Target, a sigma-54 modulation protein from Alphaproteobacteria: MKMTDLRVRVTGRNLDVGETMRTKITEDLNRGIARYSSSRDGDAVVTLSKERHLYIVEILLHLDSKVSLEVKADAAEPHAAFAQALEKIEKRVRRTKRKLTDHHNSEKEKGLAAD

Starting nanobody: QVQLVESGGGVVQAGGSLRLSCAASGSISEILKMAWYRQAPGNVRRLVAAIFGPGGGTNYEDSVRGRFTISRDNAENTVSLQMNSLKPEDTAIYYCNVMIFDEPSDQVYDSWGQGTQVTVSS

Backbone model:
């Protein structure tokens, strides 16, 4: 069941992340992003940190060899920071996938020529 | 502890090229990202280019896309930034950044270089 989901690591920068938060982040990312992965190689690293009054969430996302994305968001509460980061990364994924589809349709792609 | 050694900065005329290099050494569990940031006077430090894990995916600031190329040597834990067609607006202090996942602590740490000045003159 989880074998087909996006592989998610939730980690901290000088901040311990509780299991409830890890589970929620993992579930929300898979719900929002996993359908865009064309292979089982997709992974994400979500890093939480705190600077004074703000929680910062960074998402590093790798869906396949051609899609690697990074977003950051901050908010006073950690769930809000993650919600904002998730919205940003979902938007970036949709834009990136649309761009790859348009490029493929408009011209022969030599994307995996040597690699 | 991870130590970063930067090199390659300097003064160059507009249209010229520079190559920045940064070598990471020390006890390193897993490098998640290697990156270059820059900071112009009176501005915040901003991402220029990043290269991710063993897969080698890259991300570039729009203003440098097509002119700058980030690359890494995994055997040497070295990241480089080839900067071509330099413009005066590229003038800044450039900082190497390495994002490390430390498995024993289950934490992410950033290591930063001390910065190297790049000055592009007309």
């Amino acid at each position: 069941m989880k074998m087909t989901d996006l592989r998610v690591r939730v980690t901290g920068r000088n901040l311990d992340v509780g299991e409830t938060m890890r589970t929620k982040i993992t579930e929300d990312l898979n719900r929002g992003i996993a359908r865009y992965s064309s292979s089982r190689d997709g992974d994400a690293v979500v890093t939480l940190s705190k600077e004074r009054h703000l929680y910062i969430v960074e998402i590093l996302l790798h869906l396949d060899s051609k899609v690697s994305l990074e977003v950051k968001a901050d908010a006073a509460e950690p769930h809000a920071a993650f919600a904002q980061a998730l919205e940003k990364i979902e938007k970036r994924v949709r834009r990136t996938k649309r761009k790859l589809t348009d490029h493929h349709n408009s011209e022969k792609e030599k994307g995996l020529a040597a690699d | 502890q991870v130590q970063l050694v930067e090199s390659g900065g300097g003064v160059v005329q507009a249209g010229g090229s520079l190559r920045l290099s940064c070598a990471a050494s020390g006890s390193i569990s897993e490098i998640l990202k290697m990156a270059w940031y820059r900071q112009a006077p009176g501005n915040v430090r901003r991402l220029v280019a990043a290269i991710f894990g063993p897969g080698g995916g890259t991300n570039y600031e729009d203003s440098v896309r097509g002119r700058f190329t980030i690359s890494r040597d995994n055997a040497e834990n070295t990241v480089s930034l080839q900067m071509n067609s330099l413009k005066p607006e590229d003038t800044a202090i450039y900082y190497c950044n390495v994002m490390i996942f430390d498995e024993p602590s289950d934490q992410v740490y950033d290591s930063w270089g001390q910065g190297t000045q790049v000055t592009v003159s007309s």

The site is mostly a face of the target's β-sheet, plus the loop at Arg13 to Leu15 and the helix residue Arg22. Its hydrophobic Val45 and Leu60 are accompanied by basic residues (Arg9, Arg13, Arg22) and acidic ones (Glu58, Glu70). Numbering is sequential along each chain, with no antibody scheme applied. All structures and outcomes here are computed predictions, untested by experiment.

Each variant is built on the current lead, initially the starting nanobody, and compared with it. Y109N is predicted to be harmless but no improvement, so it is not kept. Tyr109 in CDR3 only grazes the target's Asn14, and Asn makes no lasting contact, which suggests the ring contributes little.

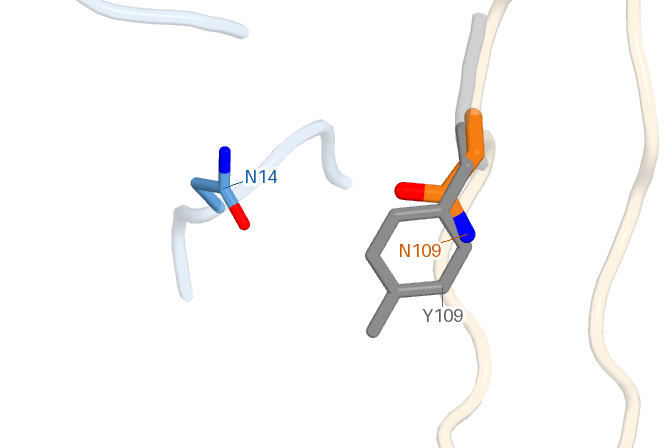
Y109N beside target Asn14, with the old side chain in gray, the new one in orange and the target in blue. Each close-up shows one of several predicted models, with close polar atoms joined by dashes; some don't hold up in repeat predictions, and the text doesn't count them.

With F101Y+D110E, computed binding goes down. In CDR3, Tyr101 rests against the target's Thr11, which Phe only brushed, but Glu110 loses the salt bridge that Asp made with target Arg13. The longer acid may misplace its charge, though the pair does not isolate that effect.

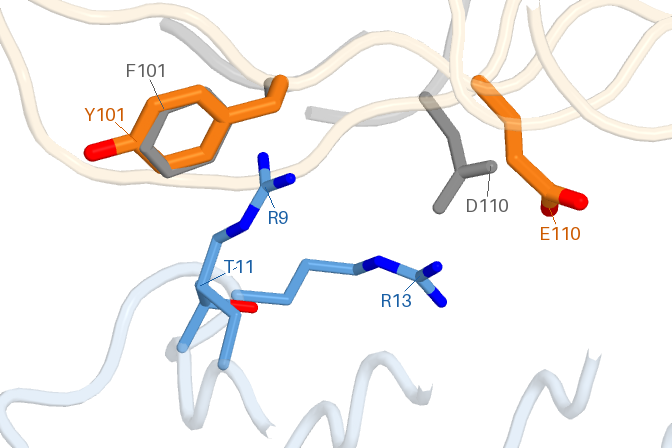
F101Y+D110E with target Arg9, Thr11 and Arg13.

Q107M+D110E is far less likely to bind, by the model, and cannot be placed reliably on the target. Gln107 in CDR3 lies against target Gly12 and hydrogen-bonds to the backbone of Asn14 and Leu15. Met has similar reach but no amide, so losing those bonds probably compounds any cost of Glu110.

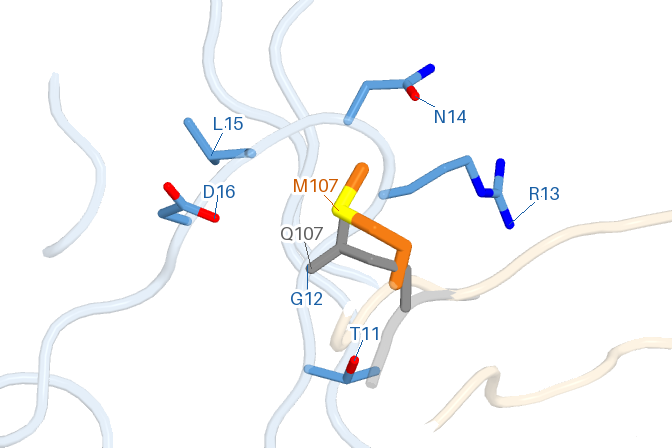
Q107M beside the target segment from Thr11 to Asp16.

T58S leaves predicted affinity about level and is not adopted. Thr58 in CDR2 has only a glancing contact with target Ser68, and its replacement has no persistent one. The binder shifts position, but the missing methyl group seems unimportant.

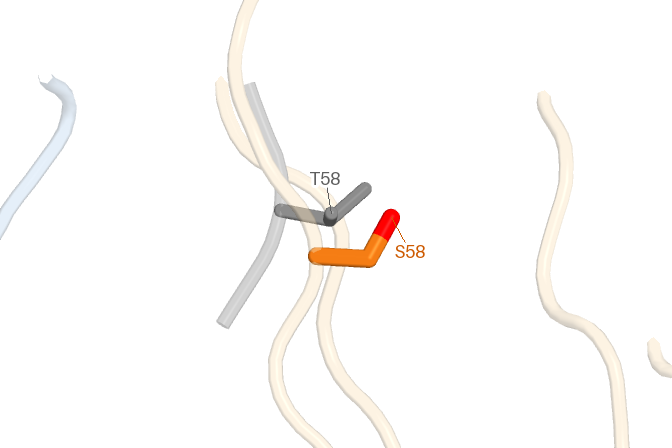
T58S, with no target residue near enough to draw.

Predicted affinity falls sharply with E30R+L32V, and no dependable binding mode remains. In CDR1, Glu30 forms a salt bridge with target Arg9, while Leu32 sits against target Val45. Arg would turn attraction into repulsion, and the shorter Val may not reach its partner. Either could explain the loss.

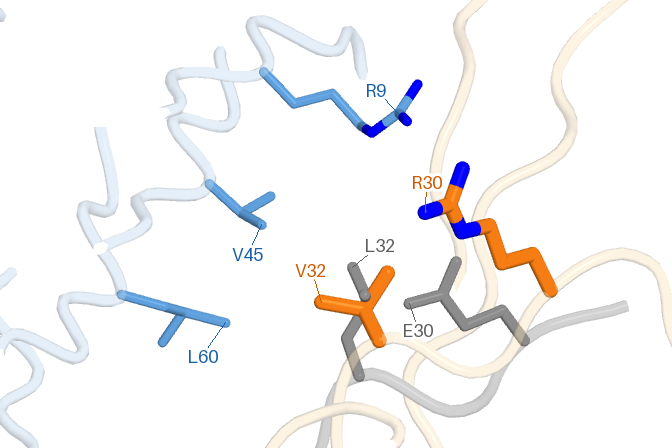
E30R+L32V with target Arg9, Val45 and Leu60.

D106N+V108Q is predicted to be very harmful, leaving the binder's placement uncertain. In CDR3, Asp106 pairs with target Arg22. Val108 nestles against target Thr11, Arg13 and Thr47, and its backbone hydrogen-bonds to that of Gly12. A compact, β-branched residue suits this strand-like pairing, and the longer, polar Gln may not. The salt bridge is removed too, so the cause is ambiguous.

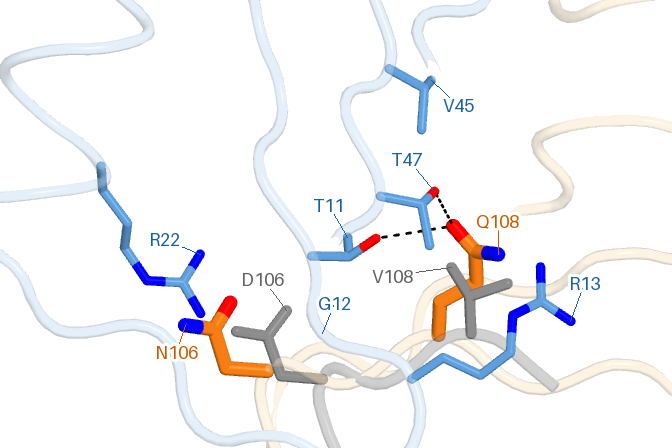
D106N+V108Q with target Thr11, Gly12, Arg13, Arg22 and Thr47.

Computed binding goes far down for Q107R+V108N, with no settled complex. Arg107 would replace the backbone-binding amide with a positive charge near target Arg13, and Asn108 would put a polar group where Val packed. Both plausibly disturb the hold around target Gly12.

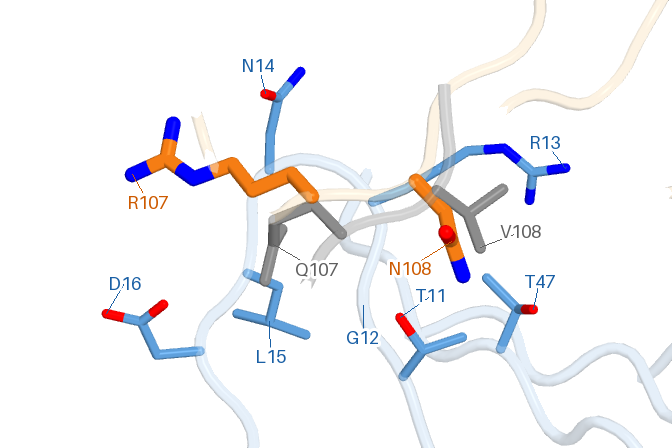
Q107R+V108N laid onto the current lead's pose, with target Thr11 to Asp16 and Thr47.

By the model, F52E+V108P is much less likely to bind and has no clear docking position. Phe52 in CDR2 covers target Leu60 and Ser68, and Glu would bring a charge to that patch, near the target's own Glu70. Pro108 lacks a backbone NH and is poorly suited to strand pairing.

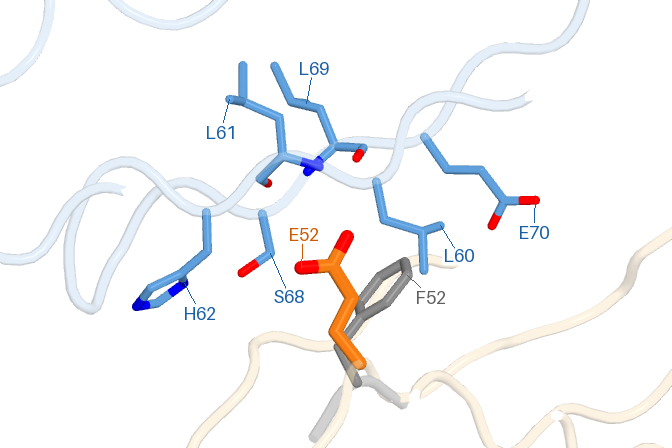
F52E laid onto the current lead's pose, near target Leu60, His62, Ser68 and Glu70.

M99K+V108R makes predicted affinity fall steeply, again without a trustworthy structure. Met99 in CDR3 makes a hydrophobic contact with target Leu60. Both substitutions put long, charged side chains in place of nonpolar packing, where burying them is probably costly.

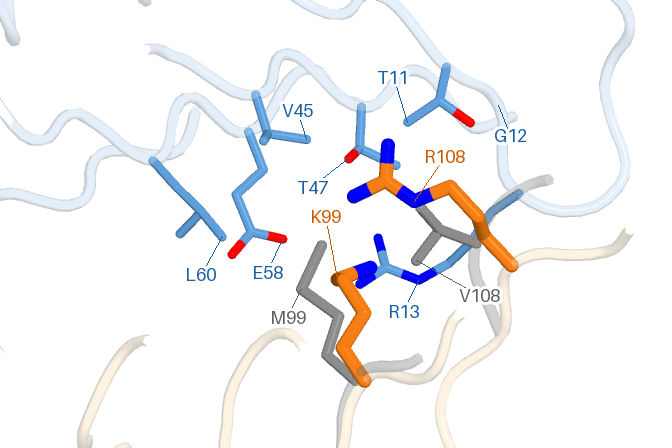
M99K+V108R overlaid on the current lead's pose, with target Arg13, Thr47, Glu58 and Leu60.

F52Y+D110S is predicted to be strongly harmful, and the model cannot position it with confidence. Tyr52 adds a hydroxyl to the ring that met target Leu60, while Ser110 gives up the charge that paired with target Arg13. The latter looks more disruptive, although both may contribute.

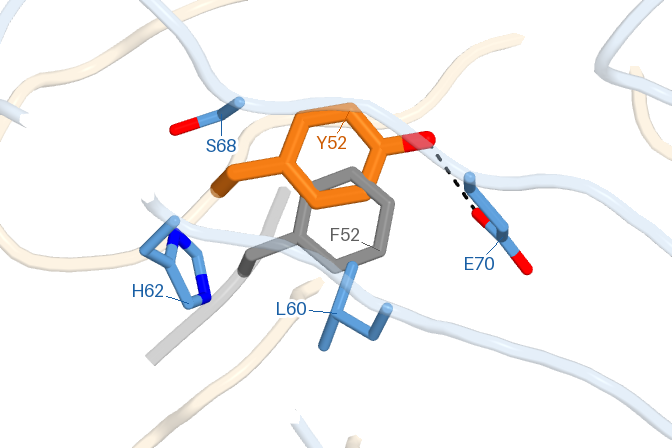
F52Y with target Leu60, His62, Ser68 and Glu70.

For Q107L+V108Y, computed binding goes down a long way and no reliable arrangement emerges. Leu107 cannot make Gln's side-chain hydrogen bonds to the target loop, and Tyr108 may be too bulky beside target Thr11 and Thr47. Every variant replacing binder Val108 has fared badly, but always with a second substitution present.

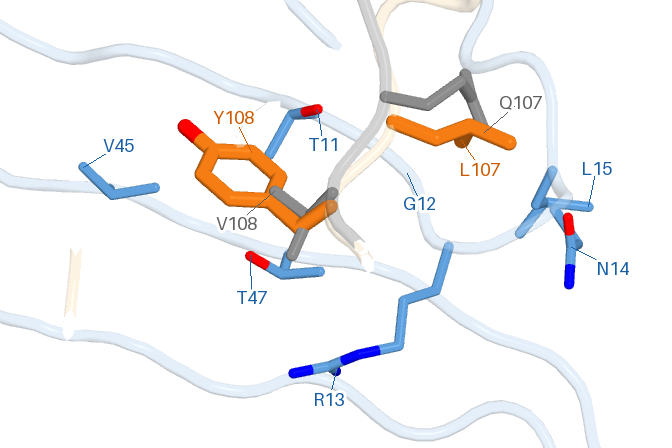
Q107L+V108Y overlaid on the current lead's pose, with target Thr11 to Leu15 and Thr47.

L32Y+K33L is far less likely to bind, by the model, which finds no convincing fit. Lys33 in CDR1 bridges the target's Glu58 and Glu70, and Leu would leave those acids without that partner. Tyr32 may also crowd target Val45.

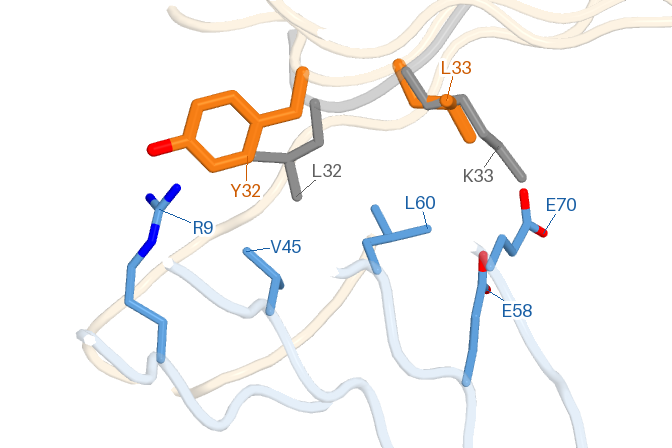
L32Y+K33L laid onto the current lead's pose, with target Val45, Glu58, Leu60 and Glu70.

Predicted affinity falls heavily with K33P+D106E, and the complex becomes uncertain. Pro33 removes the same positive charge and may distort the binder's backbone. Glu106 keeps the charge that met target Arg22, so it seems the milder change, though it is not tested alone.

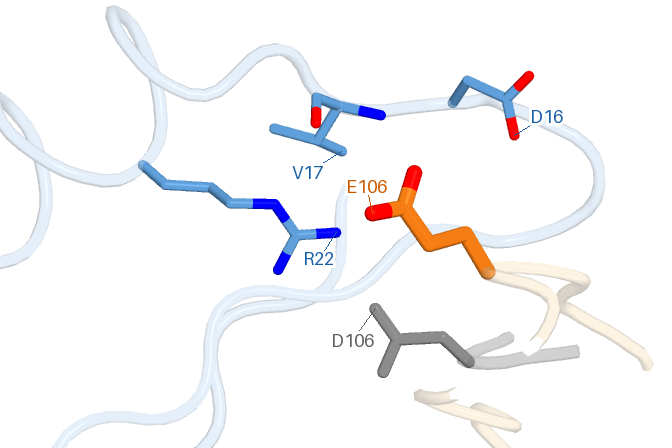
D106E laid onto the current lead's pose, with target Asp16, Val17 and Arg22.

D110A alone is predicted to be very harmful. Ala cannot form the salt bridge to target Arg13, and the binder no longer docks reliably. This is direct evidence that the model depends on Asp110, and it fits the earlier losses involving Glu and Ser there. The starting nanobody is still the current lead.

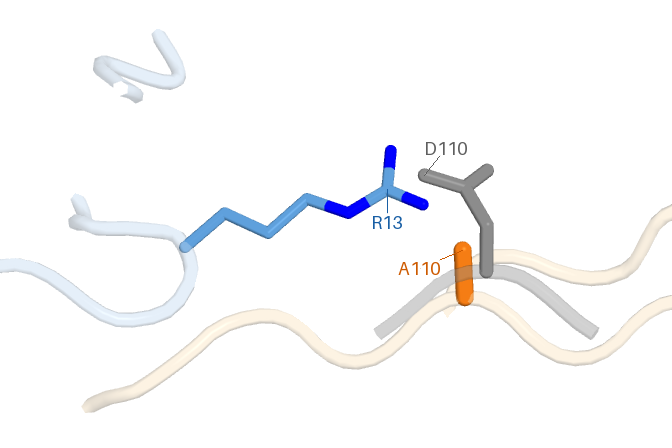
D110A beside target Arg13.

With F52L+D106N, computed binding goes up, and this becomes the current lead. Where Phe52 met target Leu60 and Ser68, Leu meets His62, Ser68 and Leu69. Asn106 trades the salt bridge with target Arg22 for a hydrogen bond to the backbone of Val10. Elsewhere, binder Met99 gains contact with target Glu58, and binder Val108 loses its packing against Thr11.

Either substitution could supply the gain. Since Asn106 is tolerated here, V108Q looks the likelier problem in D106N+V108Q.

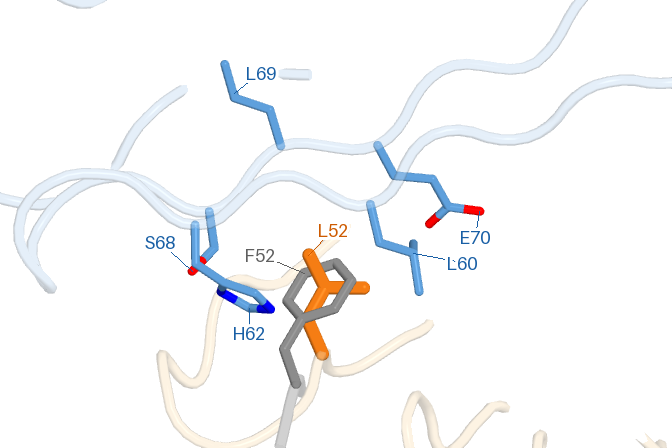
F52L with target Leu60, His62, Ser68, Leu69 and Glu70.

K33R+F101Y is more likely to bind, by the model, and both substitutions are carried forward. Arg33 keeps the salt bridge to target Glu70 but not to Glu58, which also loses its contact with binder Met99. Tyr101 lies against target Arg9 and Thr11, as Phe already does in this background. The contacts do not explain the improvement, but it suggests Glu110 was the liability in F101Y+D110E.

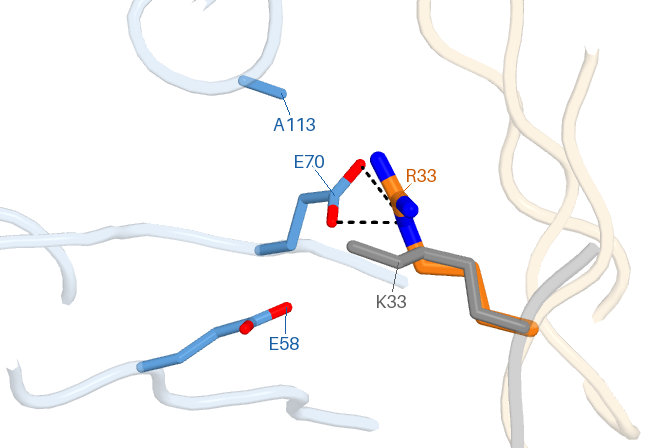
K33R with target Glu58 and Glu70.

N59D+Q107I sends computed binding far down and is dropped. In CDR2, Asp59 puts a negative charge close to target Glu70, which Asn only skimmed. Ile107 loses the hydrogen bonds to the target loop and merely brushes Thr11. Binder Leu52 gains target Leu60 as Leu32 loses it, Tyr101 loses its packing with target Thr11, and Val108 loses its backbone bond to target Gly12. Repulsion and a loosened CDR3 are both plausible causes.

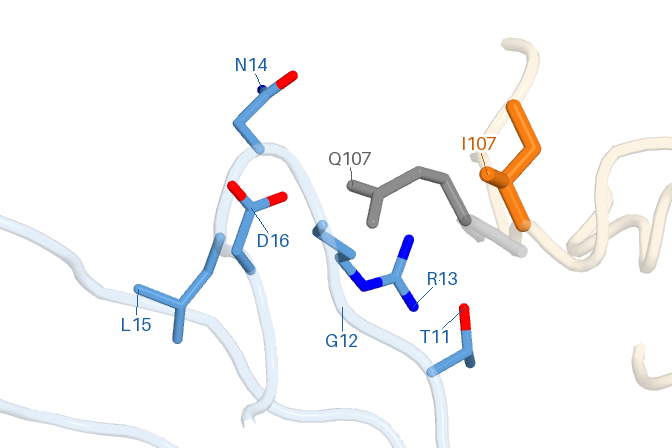
Q107I beside target Thr11 to Asp16.

Predicted affinity rises with P54R, which is kept. Pro54 in CDR2 has no stable target contact. Arg forms a salt bridge with target Asp43, hydrogen-bonds to the backbone of Asp41 and leans on His62, while its own backbone bonds to Ser68. Contact with target Leu60 passes from binder Leu32 to Leu52. The gain probably comes from a long, basic side chain reaching an acidic patch from a previously idle position.

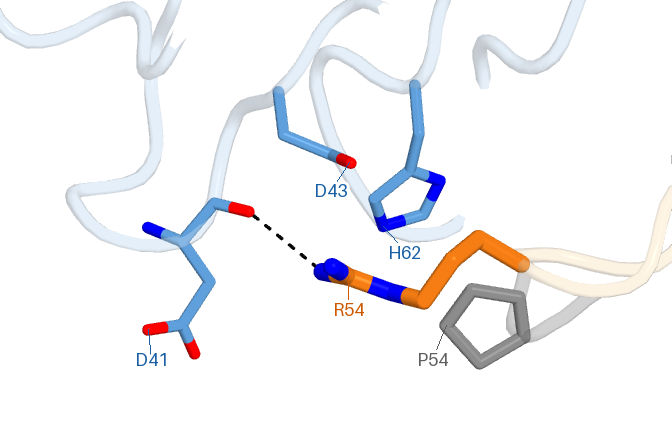
P54R with target Asp41, Asp43 and His62.

The best design overall carries K33R+F52L+P54R+F101Y+D106N. Its modelled interface is confident, and it is predicted to be far more likely to bind than the start.

Final sequence: QVQLVESGGGVVQAGGSLRLSCAASGSISEILRMAWYRQAPGNVRRLVAAILGRGGGTNYEDSVRGRFTISRDNAENTVSLQMNSLKPEDTAIYYCNVMIYDEPSNQVYDSWGQGTQVTVSS

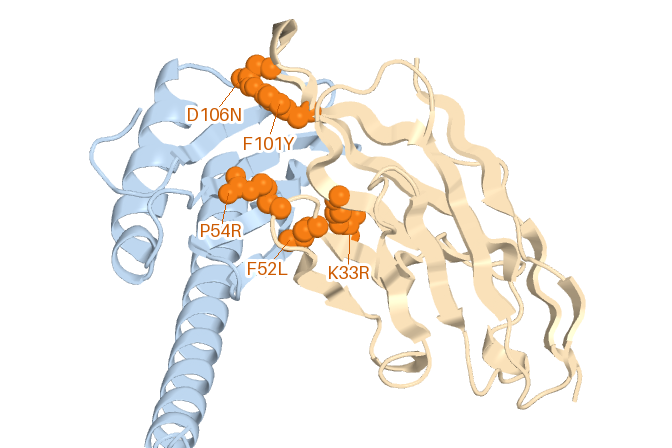
The whole final complex, with the target in pale blue, the binder in pale orange and side chains that differ from the start as orange spheres.

The predictions favor a binder whose CDR3 grips the target's backbone: Asn106 at Val10, the amide of Gln107 at Asn14 and Leu15, and a compact Val108 paired with Gly12. They also favor matched charges, with binder Glu30 and Asp110 facing target Arg9 and Arg13, and binder Arg33 and Arg54 facing target Glu70 and Asp43. Medium-sized hydrophobic residues at binder positions 32, 52 and 99 cover target Val45 and Leu60, and an aromatic ring at 101 covers Arg9 and Thr11.

Support is firmest for Asp110 and Arg54, which single substitutions isolate, while the rest is inferred from pairs and contacts. On the binder, the predictions argue against removing or lengthening the acid at 110, replacing Gln107 or Val108, losing the positive charge at 33, putting charges into hydrophobic contacts, and placing like charges beside target Arg9 or Glu70.